Designing a nanobody against Piso0_001636

The target is the Piso0_001636 protein of the yeast Pichia sorbitophila, or possibly one domain of it.

Target sequence: MQESNRFSGKLSKEQVMQNLTDYNAWSSVEEHEACIQGKPTVILTGIPPKKLVGSDQEKQLEWVVPLDIARGELDVGEINCWFSEIERISGHRPGRITLGTQNDDSTIVYYFVHDGIVKPQRN

The binder is a 117-residue nanobody. Numbering runs sequentially along each chain, following no antibody scheme.

Starting design: QVQLVESGGGLVQPGGSLRLSCAASRSIANAYVVGWYRQAPGKERESVASHEIGSPPYYADSVKGRFTISRDNAKNTVYLQMNSLKPEDTAVYYCTTFARGSSGASWGQGTQVTVSS

Predicted structure:
């Protein structure tokens, strides 16, 4: 039987990692330490077993941000921080990220968030 | 851990071309990302070009159409072809790679590019 540490943030990332690996058959799922708006967090990488959308390439790397059900509103500034932090970690700002949101019933729901929608240019 | 050594920098006139090379001490065939950053005097380091496996290359707006990132996995080398160089391209250029199992990107020591008449 698997035993886990019950910190709130660790639980969310563990649930998403298990879901990607065990239920969705992603490969190379890894966690990376990150800091978003001064708060330590974790961002995940993995390779889906199949293209997530038809325009994807085979074995495309995907960035997954695990989110707790207790999250408040997401704003444009926070989402931009995720893209910036991924660039700091990897040296590349991805065109999109995936949010992995754990709901009350422990299901994980995944959403794409594309760069450019969350950082509009002004003047 | 991978060591990265950049070469190919130097002094060039505006409108000229340079090709930067970045030799890796280990195989880059499984690197998720290869990239180039630059830092001009008095400015923050900025991404110039990068390539994530399975995606099209990224280029900063200031270099699109002029710079091309590429790599040769057999030679463990990343390249940056720089054409139509401008004085604003003057900077130290750094090579980066991000590989499976790493805690973050590895960085080279940098190579100086100076564009001046």

The site on the target spans strands (Glu30, His32, Thr45, Trp63), a helical stretch (Glu87, Ile89, Ser90) and loops that include Lys59, Gln60, Leu61 and His92. The nanobody meets it with all three binding loops, CDR1 to CDR3, and with framework residue Tyr37. Every structure and outcome here is a computed prediction, with no affinity measurement behind it. Each variant is made from, and compared with, the working design, meaning the best so far.

1. What does tyrosine in place of the binder's Gly101, a CDR3 residue whose backbone hydrogen-bonds to the target's Glu30, do to affinity? Predicted affinity falls sharply. The variant has no reliable modelled placement on the target. The ring may be hard to accommodate in this loop, but a backbone contact alone does not explain the loss.

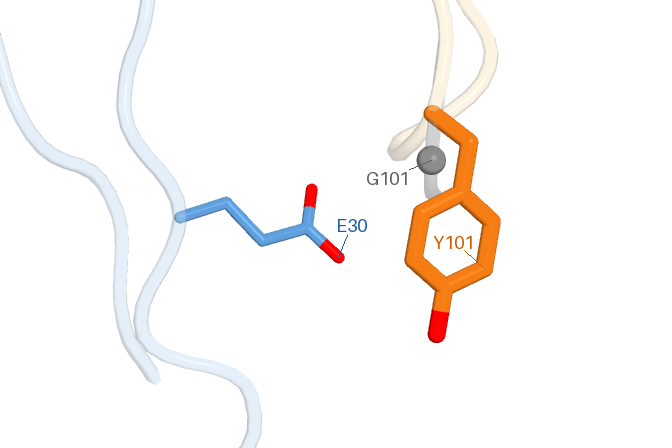
Tyrosine in place of Gly101 near Glu30, with the old side chain gray, the new one orange and target residues blue, as in all close-ups. In every panel, a dashed line is a polar contact in that particular model; the text counts only contacts that most of the models share.

2. Now take tyrosine in place of Phe98 and arginine in place of Ala105, both in CDR3. Phe98 lies against the target's His32, Trp63, Ile89 and Ser90, while Ala105 touches Ser90 and shares a backbone hydrogen bond with Ile89. Is it true that binding stays about equal? False: it is predicted to be far worse, with no convincing pose. Either a hydroxyl in a largely nonpolar patch or a long charged chain beside the backbone pairing could be responsible.

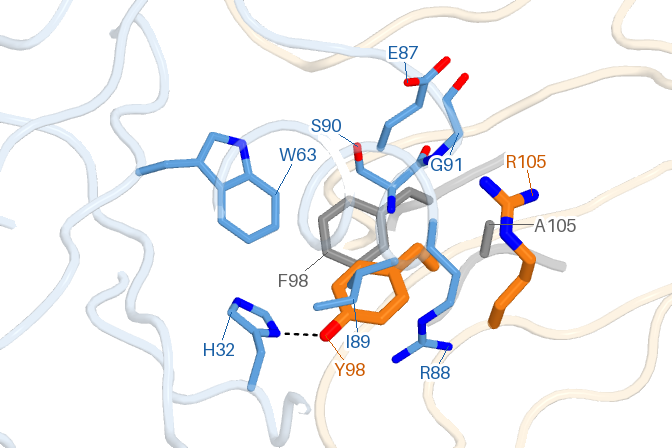
Tyrosine in place of Phe98 and arginine in place of Ala105, with the target's His32, Trp63, Ile89 and Ser90.

3. Is asparagine in place of Glu52, with proline in place of Gly101, a gain, a loss or a wash? Glu52, in CDR2, rests on the target's Leu61 and His92 and hydrogen-bonds to Trp63, and Gly101 bonds to its Glu30. The prediction is a large loss, and the complex is left uncertain. Asparagine has a shorter reach, and proline lacks a backbone NH to donate, so either might break a hydrogen bond.

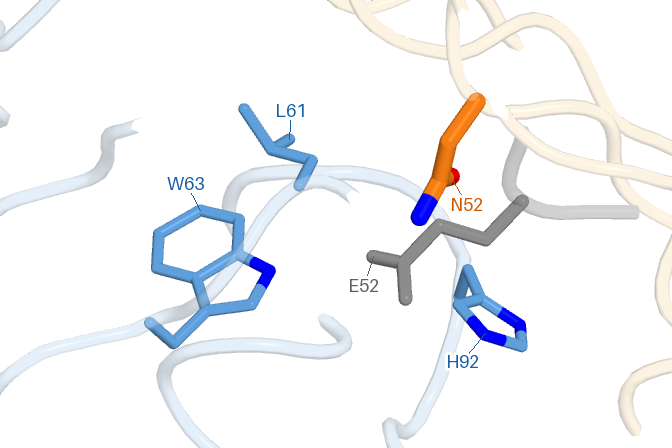
Asparagine in place of Glu52, with the target's Leu61, Trp63 and His92.

4. What follows for target engagement from leucine in place of Tyr32 and serine in place of Gly54? Tyr32, in CDR1, leans on the target's Leu61, and Gly54, in CDR2, grazes Gln57 and Gln60. Engagement is predicted to be much weaker. No dependable pose emerges. Leucine may cover too little surface, or serine may restrict the loop; the pair cannot tell us which.

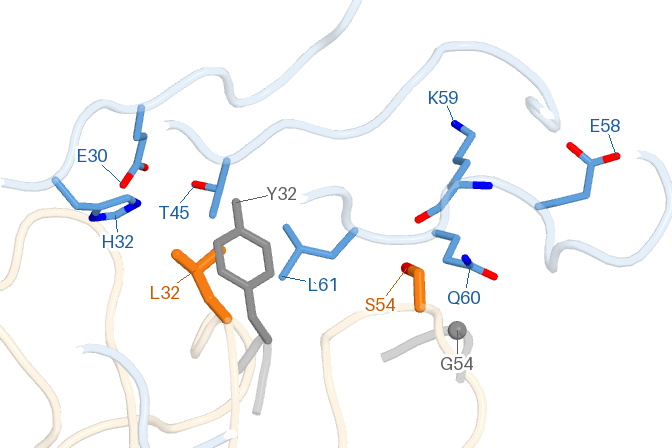
Leucine in place of Tyr32 and serine in place of Gly54, with target residues including Glu30, Gln60 and Leu61.

5. How does affinity respond to tryptophan in place of Tyr32, the partner of the target's Leu61, and proline in place of Arg100, a CDR3 residue that only brushes the target's Ser28 and Glu30? Predicted affinity increases, and this becomes the working design. Trp32 keeps Leu61 and also packs against Glu30 and Thr45, while Pro100 just skims Glu30. The broader ring probably covers more of the target, and proline may steady CDR3, but the credit belongs to the pair.

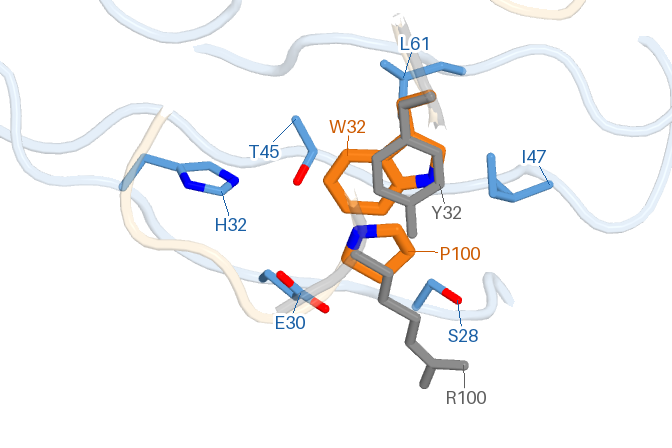
Tryptophan in place of Tyr32 and proline in place of Arg100, with the target's Ser28, Glu30, Thr45 and Leu61.

6. The binder's Ile53, in CDR2, lightly touches the target's Ile47, Lys59, Gln60 and Leu61. With tyrosine in its place, is binding about the same? No, it is predicted to be worse. Tyr53 packs against Gln57, Lys59 and Gln60 and hydrogen-bonds to the backbone of Glu58, while the binder's Trp32 trades the target's Glu30 for Ile47. The ring seems to win its contacts by shifting the fit nearby.

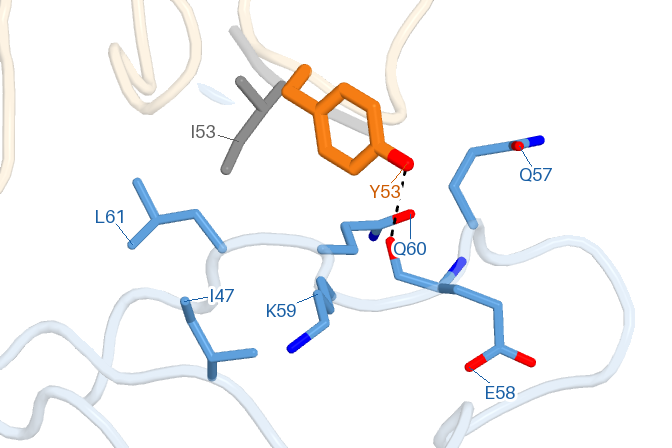
Tyrosine in place of Ile53, with the target's Ile47 and its residues from Gln57 to Leu61.

7. Gain, loss or wash for leucine in place of Pro100, which has only a glancing contact with the target's Glu30? A large predicted loss. The nanobody no longer has a trustworthy placement. So faint a contact does not explain this, and the position may instead influence the shape of CDR3.

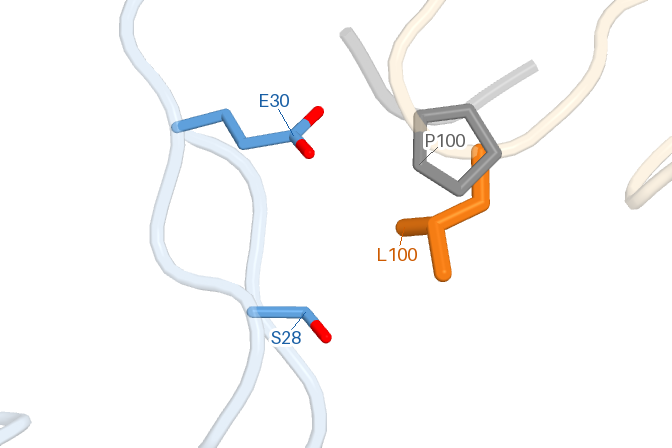
Leucine in place of Pro100, with the target's Ser28 and Glu30.

8. What should we expect from leucine in place of both Phe98, which sits on the target's His32, Trp63, Ile89 and Ser90, and Pro100, at the edge of Glu30? Modelled engagement is much weaker, with no settled pose. Leu100 does as much by itself, so we learn little about leucine at 98.

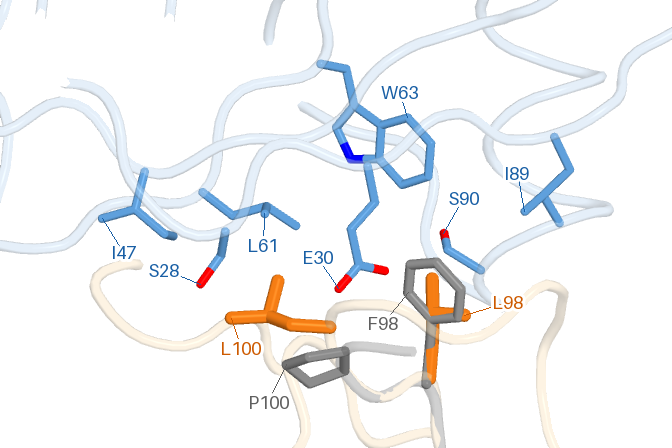
Leucine in place of Phe98 and Pro100, laid onto the working design's pose, with target residues including Glu30, Trp63 and Ile89.

9. What is the effect of glutamine in place of Glu52, which packs against the target's Leu61 and His92 and hydrogen-bonds to Trp63? Computed affinity rises, and Gln52 joins the working design. It keeps those contacts and adds a hydrogen bond to the backbone of Leu61, and the binder's Ile53 now pairs with that backbone too. The likely reason is that an amide, much the same size as a carboxylate, can donate to a backbone carbonyl as well as accept a bond.

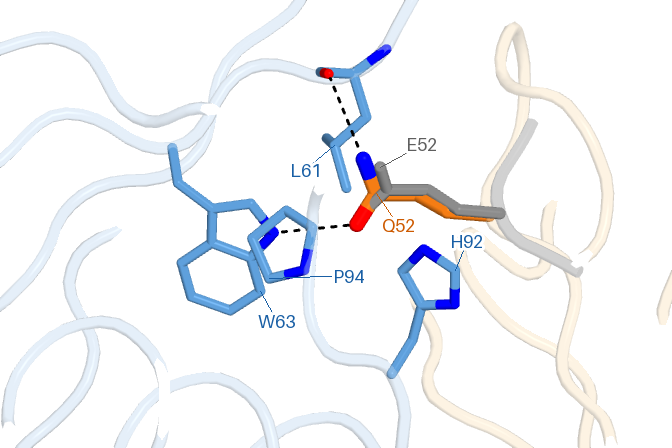
Glutamine in place of Glu52, with the target's Leu61, Trp63, His92 and Pro94.

10. Consider aspartate in place of the binder's Asn30, a CDR1 residue with no lasting target contact, and leucine in place of Ile53, which now rests on the target's Leu61 and bonds to its backbone. Do variant and working design bind about equally? No, the variant is predicted to bind better, and both substitutions carry forward. Leu53 keeps the backbone bond and packs against Lys59 and Gln60, while Asp30 makes no steady contact. Leucine's shape may suit that loop, though an indirect contribution from aspartate cannot be excluded.

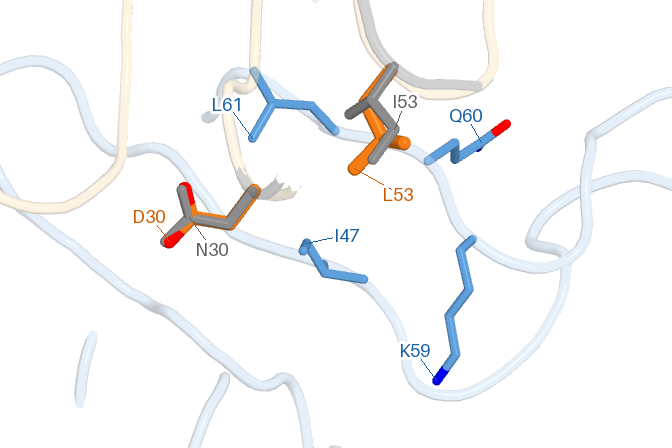
Leucine in place of Ile53 and aspartate in place of Asn30, with the target's Ile47, Lys59, Gln60 and Leu61.

11. Is asparagine in place of His51, a CDR2 residue that hardly meets the target's His92, a gain, a loss or a wash? A predicted wash, so His51 stays. Asn51 is just as marginal, and the binder's Leu53 loses the target's Gln60 at no evident cost. This side chain probably contributes little to the interface.

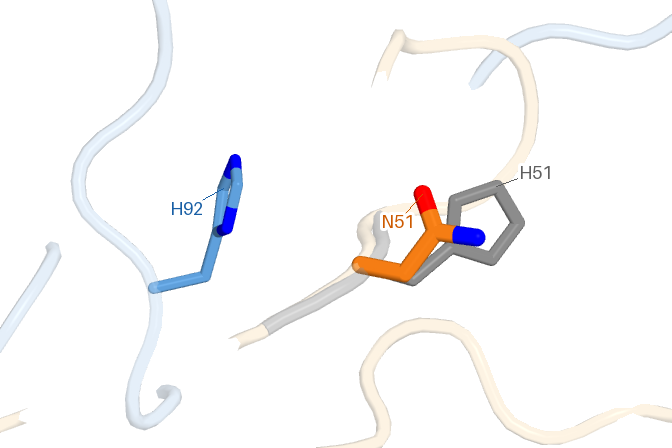
Asparagine in place of His51, with the target's His92.

12. What happens to engagement with arginine in place of Gly101, whose backbone bonds to the target's Glu30? The prediction shows no real change, and glycine stays. Arg101 keeps the backbone bond but forms no steady salt bridge. Glycine is therefore not essential, and a flexible chain may escape crowding that tyrosine's ring cannot, although tyrosine was tried in an earlier design.

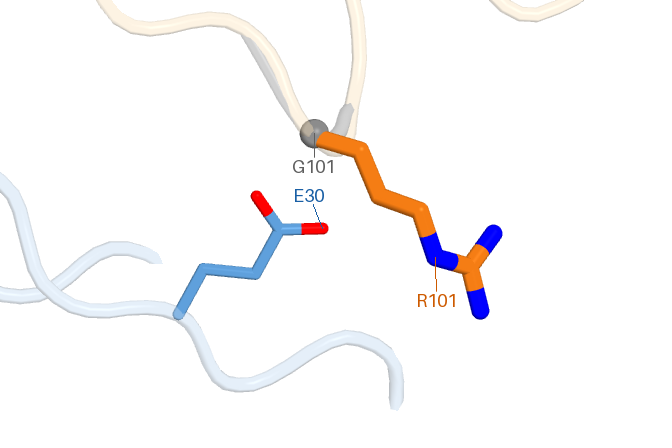
Arginine in place of Gly101, with the target's Glu30.

13. How does affinity fare with lysine in place of Leu53, which lies along the target's Lys59 and Gln60 and pairs with the backbone of Leu61? Predicted affinity drops steeply. Lys53 merely grazes Gln60 and Leu61, and the backbone bond is gone. A positive charge near the target's Lys59 is plausibly unwelcome where a compact nonpolar chain fits.

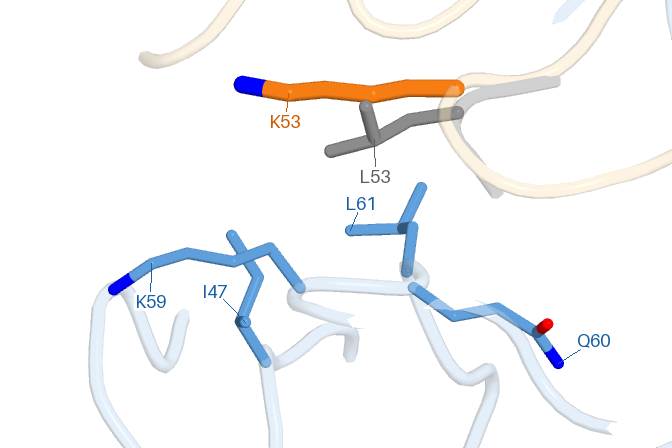
Lysine in place of Leu53, with the target's Ile47, Lys59, Gln60 and Leu61.

14. The binder's Gln52 hydrogen-bonds to the target's Trp63 and Leu61 backbone, and packs against Leu61 and His92. Does leucine in its place bind about equally? No, it is modelled as binding far worse. Leu52 keeps the packing but makes neither hydrogen bond. The binder's Leu53 also loses Gln60 and its bond to Leu61, and Val33 loses the target's Ser90. The amide appears to hold its neighbours in position, which packing alone cannot do.

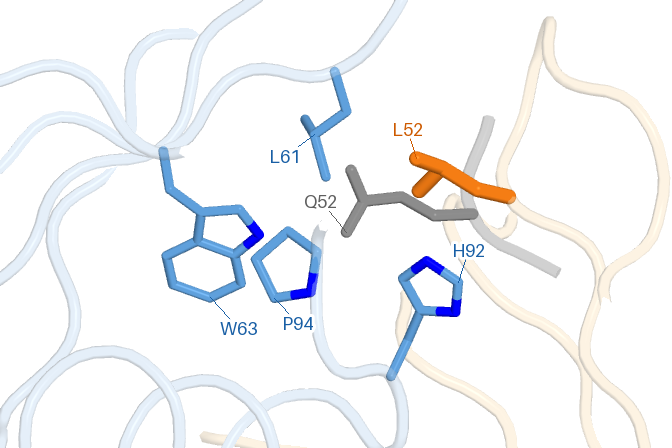
Leucine in place of Gln52, with the target's Leu61, Trp63, His92 and Pro94.

15. Gain, loss or wash for histidine in place of Ser50 and asparagine in place of Phe98? Ser50, in CDR2, touches and hydrogen-bonds to the target's His92, and Phe98 covers the patch around Trp63 and Ile89. A heavy predicted loss, with no credible pose. Histidine may crowd His92, and asparagine gives up a broad nonpolar face; either could suffice.

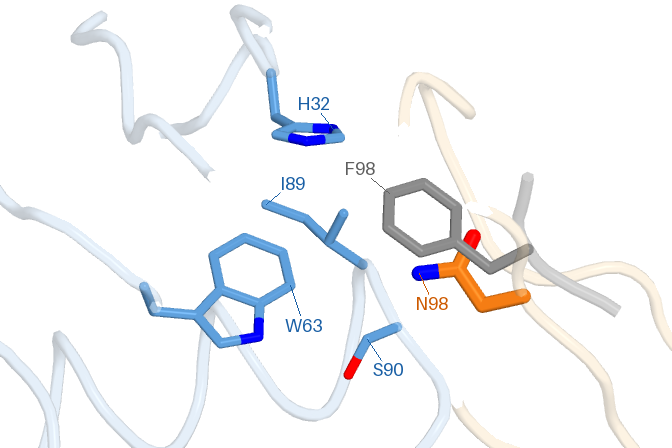
Asparagine in place of Phe98, with the target's His32, Trp63, Ile89 and Ser90.

16. What comes of leucine in place of Trp32, which spans the target's Glu30, Thr45 and Leu61, and glutamate in place of Gln52, which bonds to Trp63 and the Leu61 backbone? Engagement is expected to be much weaker. Leu32 reaches only Leu61, Glu52 loses the backbone bond, and the binder's Leu53 slips off Gln60. Glutamate has already compared poorly with glutamine, and the smaller side chain at 32 probably adds to the cost.

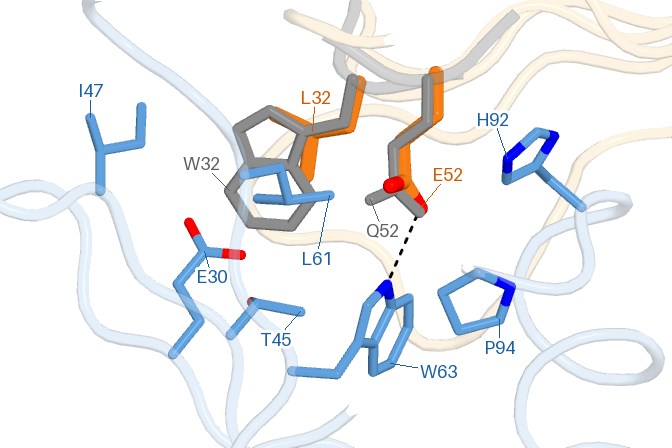
Leucine in place of Trp32 and glutamate in place of Gln52, with target residues including Glu30, Thr45, Leu61 and Trp63.

17. What is the effect of tyrosine in place of Trp32 and arginine in place of Pro100, restoring the starting residues? Trp32 lies on the target's Glu30, Thr45 and Leu61, and Pro100 skims Glu30. Predicted affinity decreases. Tyr32 keeps Leu61 and hydrogen-bonds to Glu30, and Arg100 bonds to Ser28, but the packing on Glu30 and Thr45 goes, as does Leu53's contact with the target's Gln60. These probably exposed hydrogen bonds seem a poor trade for what tryptophan and proline supply together.

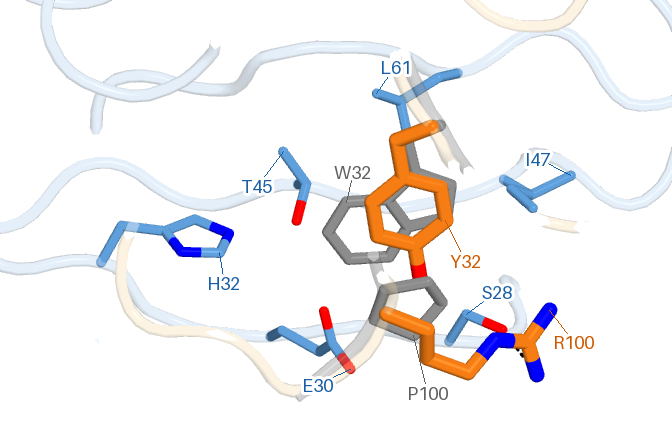
Tyrosine in place of Trp32 and arginine in place of Pro100, with the target's Ser28, Glu30, Thr45 and Leu61.

18. Take glutamine in place of Phe98, which contacts the target's His32, Trp63, Ile89 and Ser90, and tyrosine in place of Gly101, which bonds to Glu30. Is binding about equal? No, it is predicted to be far worse, and the placement is unreliable. Tyr101 alone has a similar effect in the starting design, so the blame cannot be pinned on glutamine.

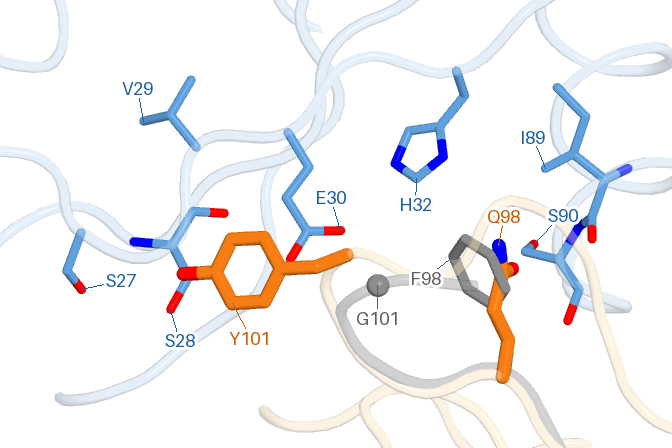
Glutamine in place of Phe98 and tyrosine in place of Gly101, laid onto the working design's pose, with target residues including Glu30, His32 and Ile89.

19. Is phenylalanine in place of Gln52, with leucine in place of Ser102, a gain, a loss or a wash? Gln52 bonds to the target's Leu61 and Trp63, whereas Ser102, in CDR3, only brushes the target's Glu30 and His32. A large predicted loss, with no firm pose. Like leucine at 52, phenylalanine cannot make the amide's hydrogen bonds, though Leu102 may also contribute.

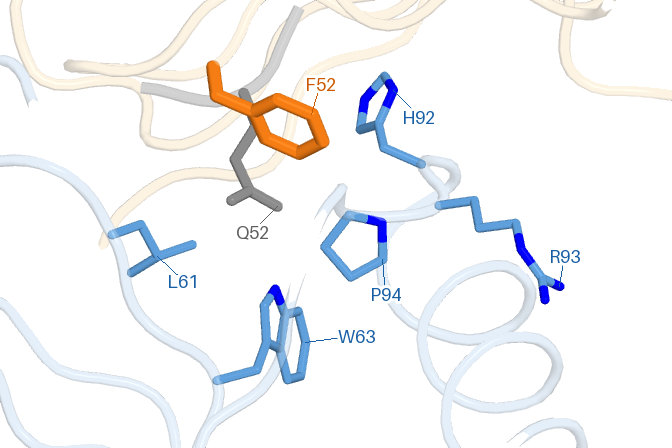
Phenylalanine in place of Gln52, with the target's Leu61, Trp63, His92, Arg93 and Pro94.

The best design overall is variant 10, which differs from the start by Asp30, Trp32, Gln52, Leu53 and Pro100. It is predicted to bind far better than the starting design, and its interface is modelled with confidence.

Final design: QVQLVESGGGLVQPGGSLRLSCAASRSIADAWVVGWYRQAPGKERESVASHQLGSPPYYADSVKGRFTISRDNAKNTVYLQMNSLKPEDTAVYYCTTFAPGSSGASWGQGTQVTVSS

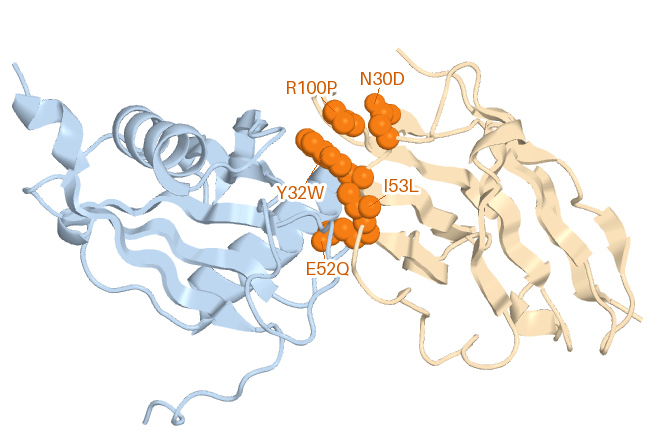
The whole final complex, with the target pale blue, the binder pale orange and the side chains that differ from the start as orange spheres.

What, then, does this target want from a binder? The predictions favor glutamine at binder position 52, bonding to the target's Trp63 and Leu61 backbone, over an acidic or nonpolar residue. At 53 they favor a compact nonpolar chain such as leucine along the target's Lys59 and Gln60, and disfavor lysine and tyrosine. At 32 they favor a broad aromatic, tryptophan, across the target's Glu30, Thr45 and Leu61, together with proline at 100, although the two improve the design only as a tested pair.

They also favor keeping the rest of the interface: the binder's Val33 and Ser50 against the target's His92, Tyr37 bonded to Glu87, Ala105 paired with the Ile89 backbone, Gly101 bonded to Glu30, and Phe98 on the patch around Trp63. Every variant that replaces Phe98 fares far worse, but each carries a second substitution. Leucine at 100 and tyrosine at 101 are to be avoided, whereas asparagine at 51 and arginine at 101 are tolerated without predicted benefit.